# Mutational analysis of a minibinder against a phage tail fiber

The target is a phage tail fiber from Enterobacteriaceae.

Target sequence: MMHLKNIVAGNPKTPDQYQLTKKFGVVWLYDEDGKNWYEEQKNFAADTLKVAYDKSNIIVAINKDASKINPEGRSVVELPDITANRRADVSGRWMYYGEREQIIRRFIHRKNCASK

Starting binder sequence: QKFSKSIRLIIKEDGSLSDISSIKFELLGKLIFDGKVEEIEITTPSKELASNYRNKFLIYFLAKNPEKAIEFFEKNVSLKKEGGLYTVTIKKPQ

Predicted complex (target, then binder):
Amino acid sequence: MMHLKNIVAGNPKTPDQYQLTKKFGVVWLYDEDGKNWYEEQKNFAADTLKVAYDKSNIIVAINKDASKINPEGRSVVELPDITANRRADVSGRWMYYGEREQIIRRFIHRKNCASK
Amino acid sequence: QKFSKSIRLIIKEDGSLSDISSIKFELLGKLIFDGKVEEIEITTPSKELASNYRNKFLIYFLAKNPEKAIEFFEKNVSLKKEGGLYTVTIKKPQ
Repeated sequence: MMHLKNIVAGNPKTPDQYQLTKKFGVVWLYDEDGKNWYEEQKNFAADTLKVAYDKSNIIVAINKDASKINPEGRSVVELPDITANRRADVSGRWMYYGEREQIIRRFIHRKNCASK
Repeated sequence: QKFSKSIRLIIKEDGSLSDISSIKFELLGKLIFDGKVEEIEITTPSKELASNYRNKFLIYFLAKNPEKAIEFFEKNVSLKKEGGLYTVTIKKPQ
């Protein structure tokens, strides 16, 4: 299962990437190990959920197609497409729990539950 | 060929979506590069998502035809903003 942590914008690293940045303004995105977001997307399985979570581990996007996820400033993890994972949404009530590689419902005290 | 002349997709803001739409990027790239459709439009309120789609098409063209990819991109792919929405338009290669 793929897991790209802490994806940020970075400089092009190859002549081809540099040319694309210079000519078309392409912004290159890398995880904390330097893996390129665009290149690593081919390693996602077709039938898995791709789950983006922020630095507070709050889930901010879920899709089977990684191209529909904005990864910048986030981490993206690949999870099985099962009911337990499909229950999550982007309401701020769901988190990624890395120790167990699980989506969990955030325990929210009154302040975060008030959508007023 | 049974595909329509154009494909239009509206993709909601990243982060508010569990939209598991039926058409995946790999199929879009194949349909447009093989000339099966004349045009693809992808509309979203997210600048970042629109840019990512634009970049994925460029990278797809590079993989398919390294020598002509930049020409294809310049002539056939655009990104524009109208009324708070971003639209990526991809036309088939000539």

All structures here are predicted, and the binding outcomes are computed from their interfaces rather than measured.

## 1. N52Q + A63E + P66K

In the starting binder, Asn52 on helix 2 hydrogen-bonds to target Tyr38, while Ala63 and Pro66 make no lasting target contact. Together, the mutations are expected to help greatly, and all are carried into the running best. Gln52 lies against the target's Leu29 and Tyr38 and hydrogen-bonds to its Asn70. Glu63 forms a salt bridge with target Lys42, and Lys66 with target Asp16. Longer reach and complementary charge probably contribute, although their shares cannot be separated.

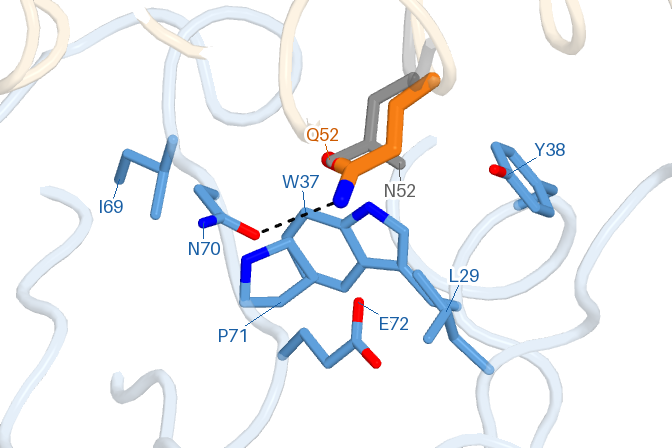
The N52Q site, with the old side chain in gray, the new one in orange and target residues, including Leu29, Tyr38 and Asn70, in blue. Dashes in these pictures mark polar contacts in a single prediction; the description keeps to bonds found in a majority of the models.

## 2. F25N + Q52Y + L58I

Binder Phe25, on helix 1, grazes target Asp65 and Ser67. Gln52 spans the target's Leu29, Tyr38 and Asn70, and Leu58 rests on its Leu20 and Phe24. This variant is expected to hurt binding severely. No reliable bound arrangement emerges, so any explanation is tentative, but a rigid tyrosine may fit poorly where glutamine can flex.

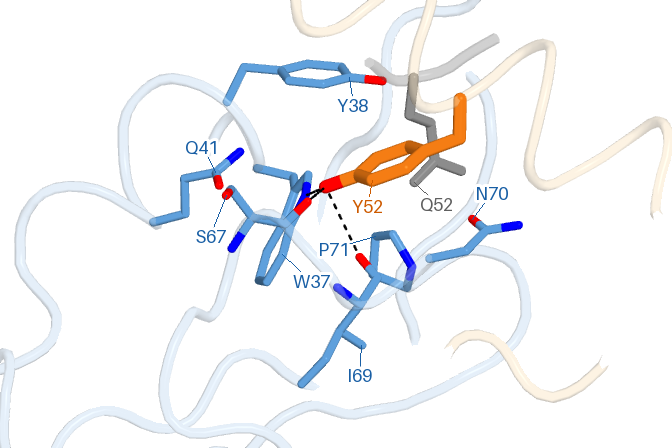
Q52Y beside target Tyr38, Ser67 and Asn70.

## 3. F25E + E63P + E74Q

Besides the light contact of Phe25, these mutations alter the salt bridges from binder Glu63 to target Lys42 and from Glu74, on helix 3, to target Lys23. Glu74 also touches target Phe24. The combination is expected to hurt badly, and the binder cannot be placed with confidence. Lost charge pairing is a plausible cause, as is distortion of helix 2 by proline.

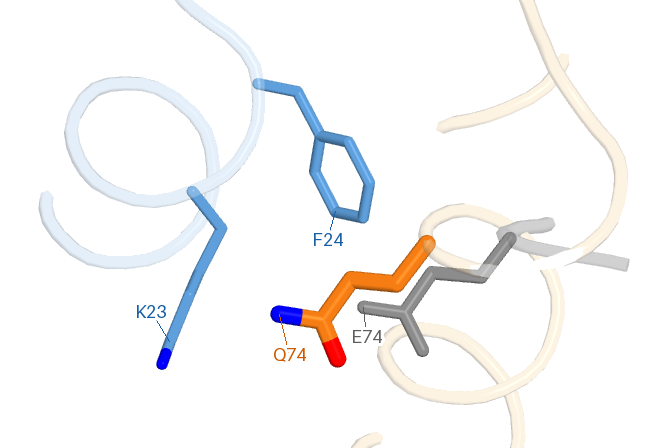
E74Q with target Lys23 and Phe24.

## 4. N55D + K56N

On helix 2, Asn55 touches target Val26 and Tyr38, hydrogen-bonding to the latter. Lys56 lies along the target's Tyr38, Gln41 and Ser67 and hydrogen-bonds to Gln41. Changing both is expected to hurt considerably. Asp55 keeps its packing but loses the hydrogen bond, while Asn56 retains Tyr38 and Gln41 but no longer meets Ser67. The shorter side chain at 56 may cover this surface less well.

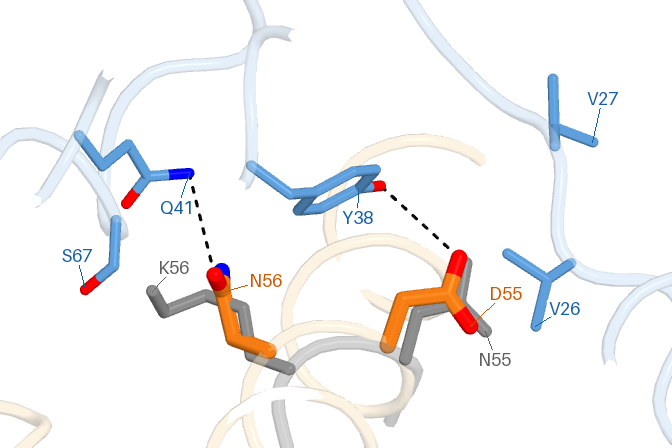
K56N and N55D among target Val26, Tyr38, Gln41 and Ser67.

## 5. Y53I + K56N + L62A

Binder Tyr53 hydrogen-bonds to target Ser67 and leans on Ser67 and Lys68. Lys56 covers the target's Tyr38, Gln41 and Ser67, and Leu62 meets its Leu20. These mutations are expected to hurt. Ile53 and Ala62 hardly reach their partners, although Asn56 keeps the lysine's neighbours and adds a hydrogen bond to the Ser67 backbone. Smaller side chains probably leave the interface less well filled.

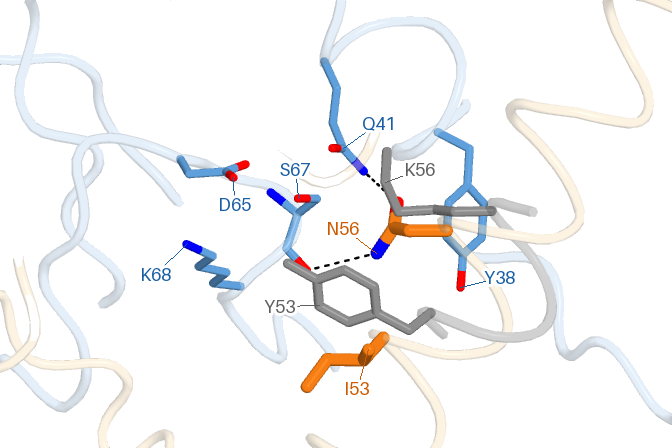
K56N and Y53I near target Tyr38, Gln41, Ser67 and Lys68.

## 6. N55D + F61L

Binder Asn55 contacts target Val26 and hydrogen-bonds to target Tyr38, whereas Phe61, also on helix 2, has no stable target contact. The pair is expected to help, and both mutations join the running best. Asp55 touches only Val26, and Leu61 stays out of the interface. Binder Phe25 now rests on target Ser67 and makes a backbone hydrogen bond to target Asp65, though binder Glu26 comes close to that same acid. These contacts do not clearly explain the gain, but the outcome makes K56N the likelier liability in variant 4.

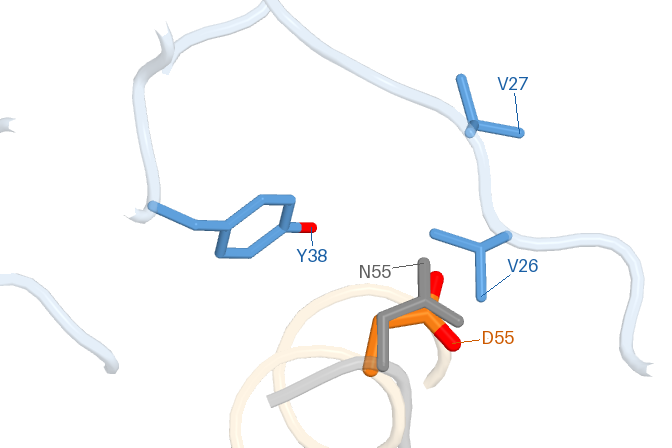
N55D with target Val26, Val27 and Tyr38.

## 7. E26R + K56N

Binder Glu26 sits near the like-charged target Asp65, and Lys56 lies across the target's Tyr38, Gln41 and Ser67. Against the updated running best, the variant is expected to hurt markedly, and it gives no dependable pose. Arginine should in principle relieve the repulsion, so suspicion falls again on K56N, without being confirmed.

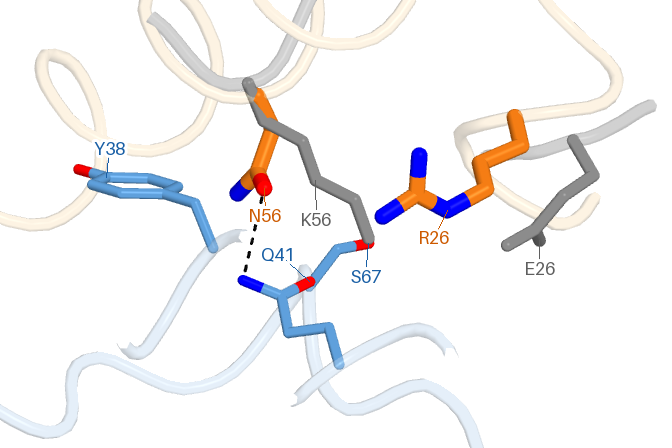
K56N and E26R, with target Tyr38, Gln41 and Ser67 drawn.

## 8. L17Q + F73E

In a binder loop, Leu17 shares a backbone hydrogen bond with target Ile62 and nestles against Ile62 and Arg86. On helix 3, Phe73 contacts target Phe24. Replacing them is expected to hurt a great deal. Gln17 leaves the target, Glu73 only brushes Phe24, and binder residues 23 and 24 lose their hydrogen bonds to the target. Both sites appear to prefer nonpolar side chains.

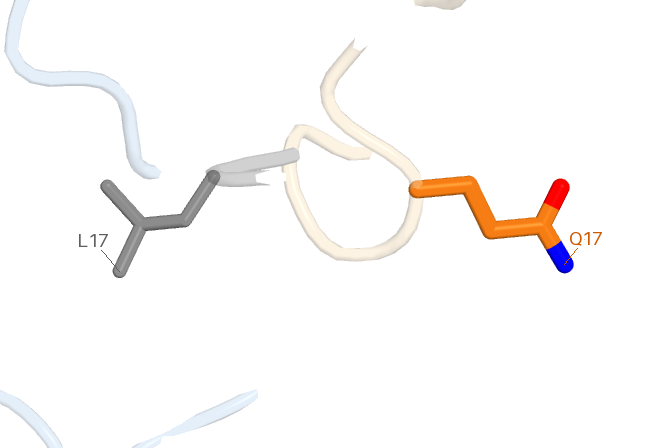
The L17Q site, with the old binder laid onto the new pose and no target residue close enough to draw.

## 9. L49I + D55S

On helix 2, Leu49 sits against the target loop of Lys68, Ile69 and Asn70, and Asp55 touches target Val26. Though modest chemically, the changes are expected to hurt sharply. Without a trustworthy pose the cause is unclear, although both isoleucine and serine can be less comfortable in a helix than leucine is.

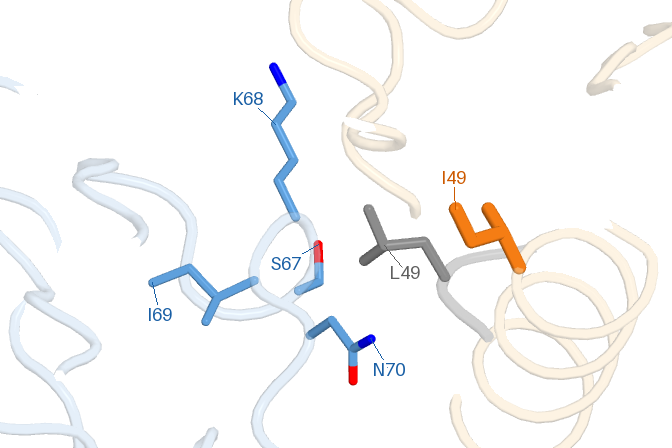
L49I beside target Ser67, Lys68, Ile69 and Asn70.

## 10. I59R + E63A

Binder Ile59 fits against the aromatic rings of target Trp28 and Tyr38, while Glu63 pairs with target Lys42. These substitutions are expected to hurt heavily, and the binder's placement becomes uncertain. Arginine brings bulk and charge to a hydrophobic contact, and alanine cannot form the salt bridge. Either could be responsible.

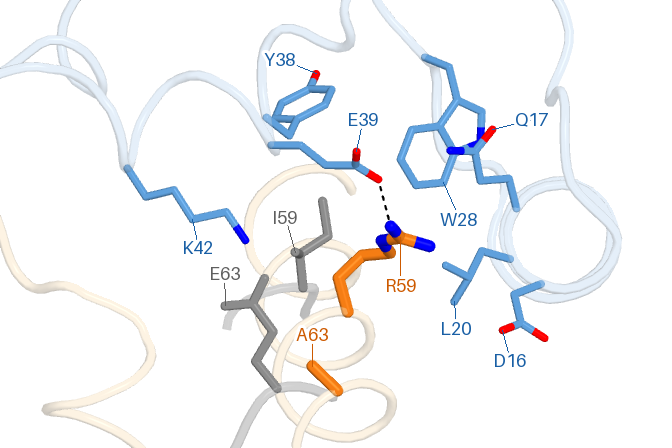
I59R and E63A near target Trp28, Tyr38 and Lys42.

## 11. L17E + K56N + P93L

Binder Leu17 contacts target Ile62 and Arg86, Lys56 spans the target's Tyr38, Gln41 and Ser67, and Pro93, near the C-terminus, has no regular partner. The set is expected to hurt substantially. Glu17 abandons its old site for a salt bridge with target Lys68, Asn56 misses Ser67, and Leu93 remains uninvolved. The new charge pair apparently cannot offset the lost packing.

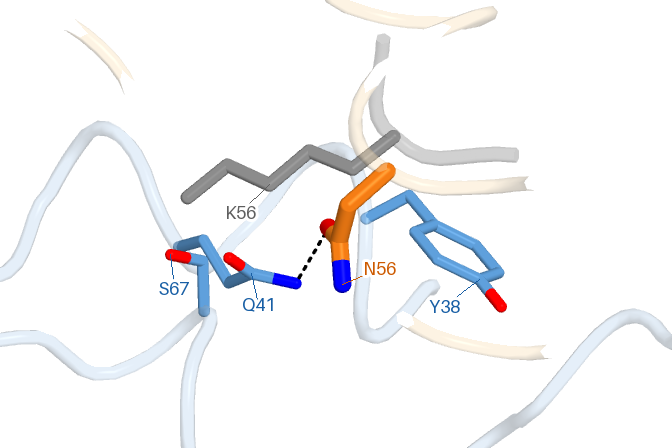
K56N with target Tyr38, Gln41 and Ser67.

## 12. S22T + F25E + I59L

Ser22, in a binder loop, skims target Lys68. Phe25 engages target Asp65 and Ser67, and Ile59 meets target Trp28 and Tyr38. Here too the mutations are expected to hurt greatly. Leu59 keeps its aromatic partners, but Thr22 only grazes Asp65, Glu25 disengages, and binder residues 23 and 24 lose their hydrogen bonds to the target. An added acid near Asp65 may displace this segment.

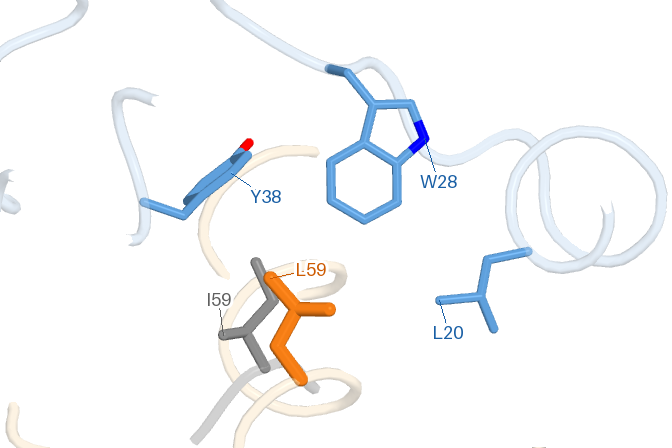
I59L against target Leu20, Trp28 and Tyr38.

## 13. K24N + Q52K + I59F

Binder Lys24 hydrogen-bonds to the backbone of target Ala46 and runs along target Lys64 and Asp65. Gln52 contacts the target's Leu29 and Asn70, and Ile59 its Trp28 and Tyr38. The variant is expected to hurt severely and yields no convincing complex. Asparagine may be too short to reach Ala46, and phenylalanine may crowd the target's rings.

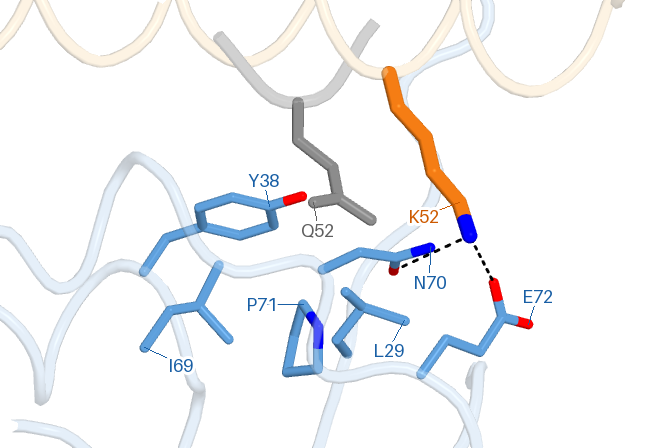
Q52K near target Leu29, Tyr38 and Asn70.

## 14. I23T + E63M

Ile23, in a binder loop, makes a backbone hydrogen bond to target Lys68, and Glu63 pairs with target Lys42. Mutating both is expected to hurt badly, with no well-defined pose. Methionine cannot keep the salt bridge. Threonine could preserve the backbone bond, so any effect at 23 may act through loop shape.

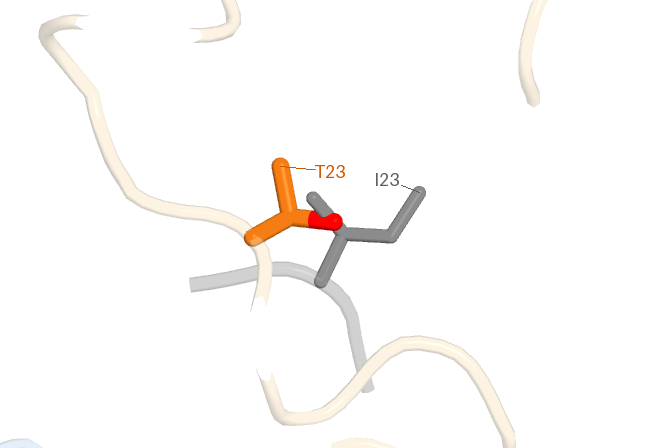
The I23T site, with no target residue close enough to draw.

## 15. K56R + F73R

Binder Lys56 lies on target Tyr38, Gln41 and Ser67, and Phe73 on target Phe24. Arginine at these positions is expected to hurt considerably. Arg56 retains the lysine's partners, but Arg73 makes only glancing contact with target Lys23 and Phe24. Binder Leu17 also loses its packing on target Ile62. Loss of the aromatic contact at 73 seems the likelier cause.

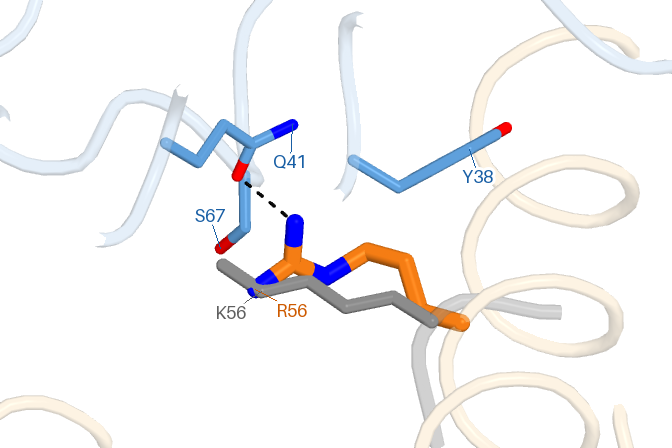
K56R with target Tyr38, Gln41 and Ser67.

## 16. K56E + L62E + F73L

These binder positions contact the target's Tyr38, Gln41 and Ser67 (Lys56), Leu20 (Leu62) and Phe24 (Phe73). The combination is expected to hurt strongly, and no credible bound structure results. Charge reversal at 56, an acid facing Leu20 and the missing ring at 73 could each contribute.

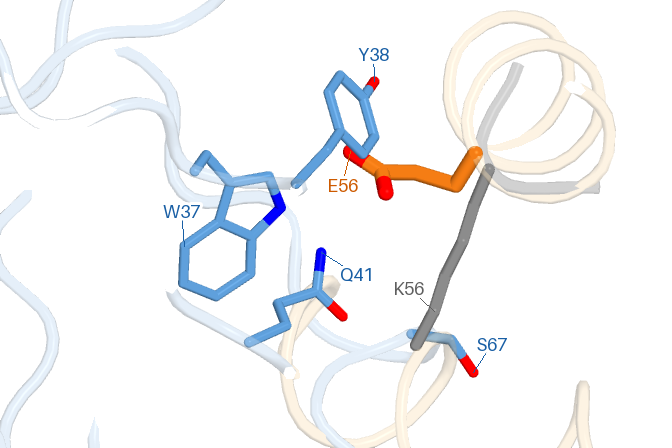
K56E near target Tyr38, Gln41 and Ser67, with the variant laid onto the earlier design's pose.

## 17. I11V + E48R + I59V

Ile11, on the binder's first strand, touches target Lys68. On helix 2, Glu48 brushes target Asn70 and Glu72, and Ile59 rests on target Trp28 and Tyr38. Collectively, the mutations are expected to hurt greatly. Arg48 gains a salt bridge with Glu72 and Val59 keeps its partners, but Val11 loses contact and binder Leu17 slips off target Ile62. Trimming the isoleucines may loosen packing more than the new charge pair can repay.

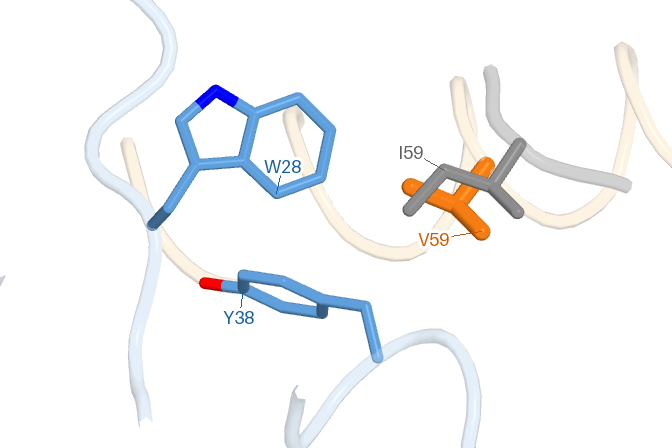
I59V against target Trp28 and Tyr38.

## What the target wants from a binder

The overall best is variant 6, carrying N52Q + N55D + F61L + A63E + P66K. Its interface is confidently modelled, and it is predicted to bind far better than the starting design.

Final binder sequence: QKFSKSIRLIIKEDGSLSDISSIKFELLGKLIFDGKVEEIEITTPSKELASQYRDKFLIYLLEKNKEKAIEFFEKNVSLKKEGGLYTVTIKKPQ

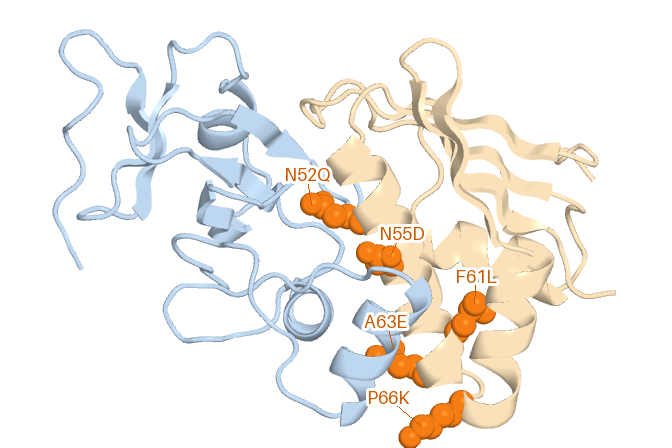
The final complex, with the target in pale blue, the binder in pale orange and side chains that differ from the start as orange spheres.

Because every variant combines mutations, individual preferences remain inferences. The predictions favor a hydrophobic centre, with binder Leu58, Leu62, Ile70 and Phe73 covering target Leu20 and Phe24, and Ile59 against target Trp28 and Tyr38. Beside it they favor long polar side chains: Lys56 across the target's Tyr38, Gln41 and Ser67, and Gln52 reaching its Asn70. Complementary charges line the edge, with binder Glu63, Lys66 and Glu74 facing target Lys42, Asp16 and Lys23, respectively.

The modelled interface also draws on binder Leu17 at target Ile62, and on residues 23 to 25, Leu49 and Tyr53 along the target loop from Lys64 to Asn70. The predictions argue against polar or charged replacements at binder positions 17, 25 and 73, shortening Lys56, altering Ile59 and removing the acid at 63. They favor added salt bridges where the existing packing is preserved.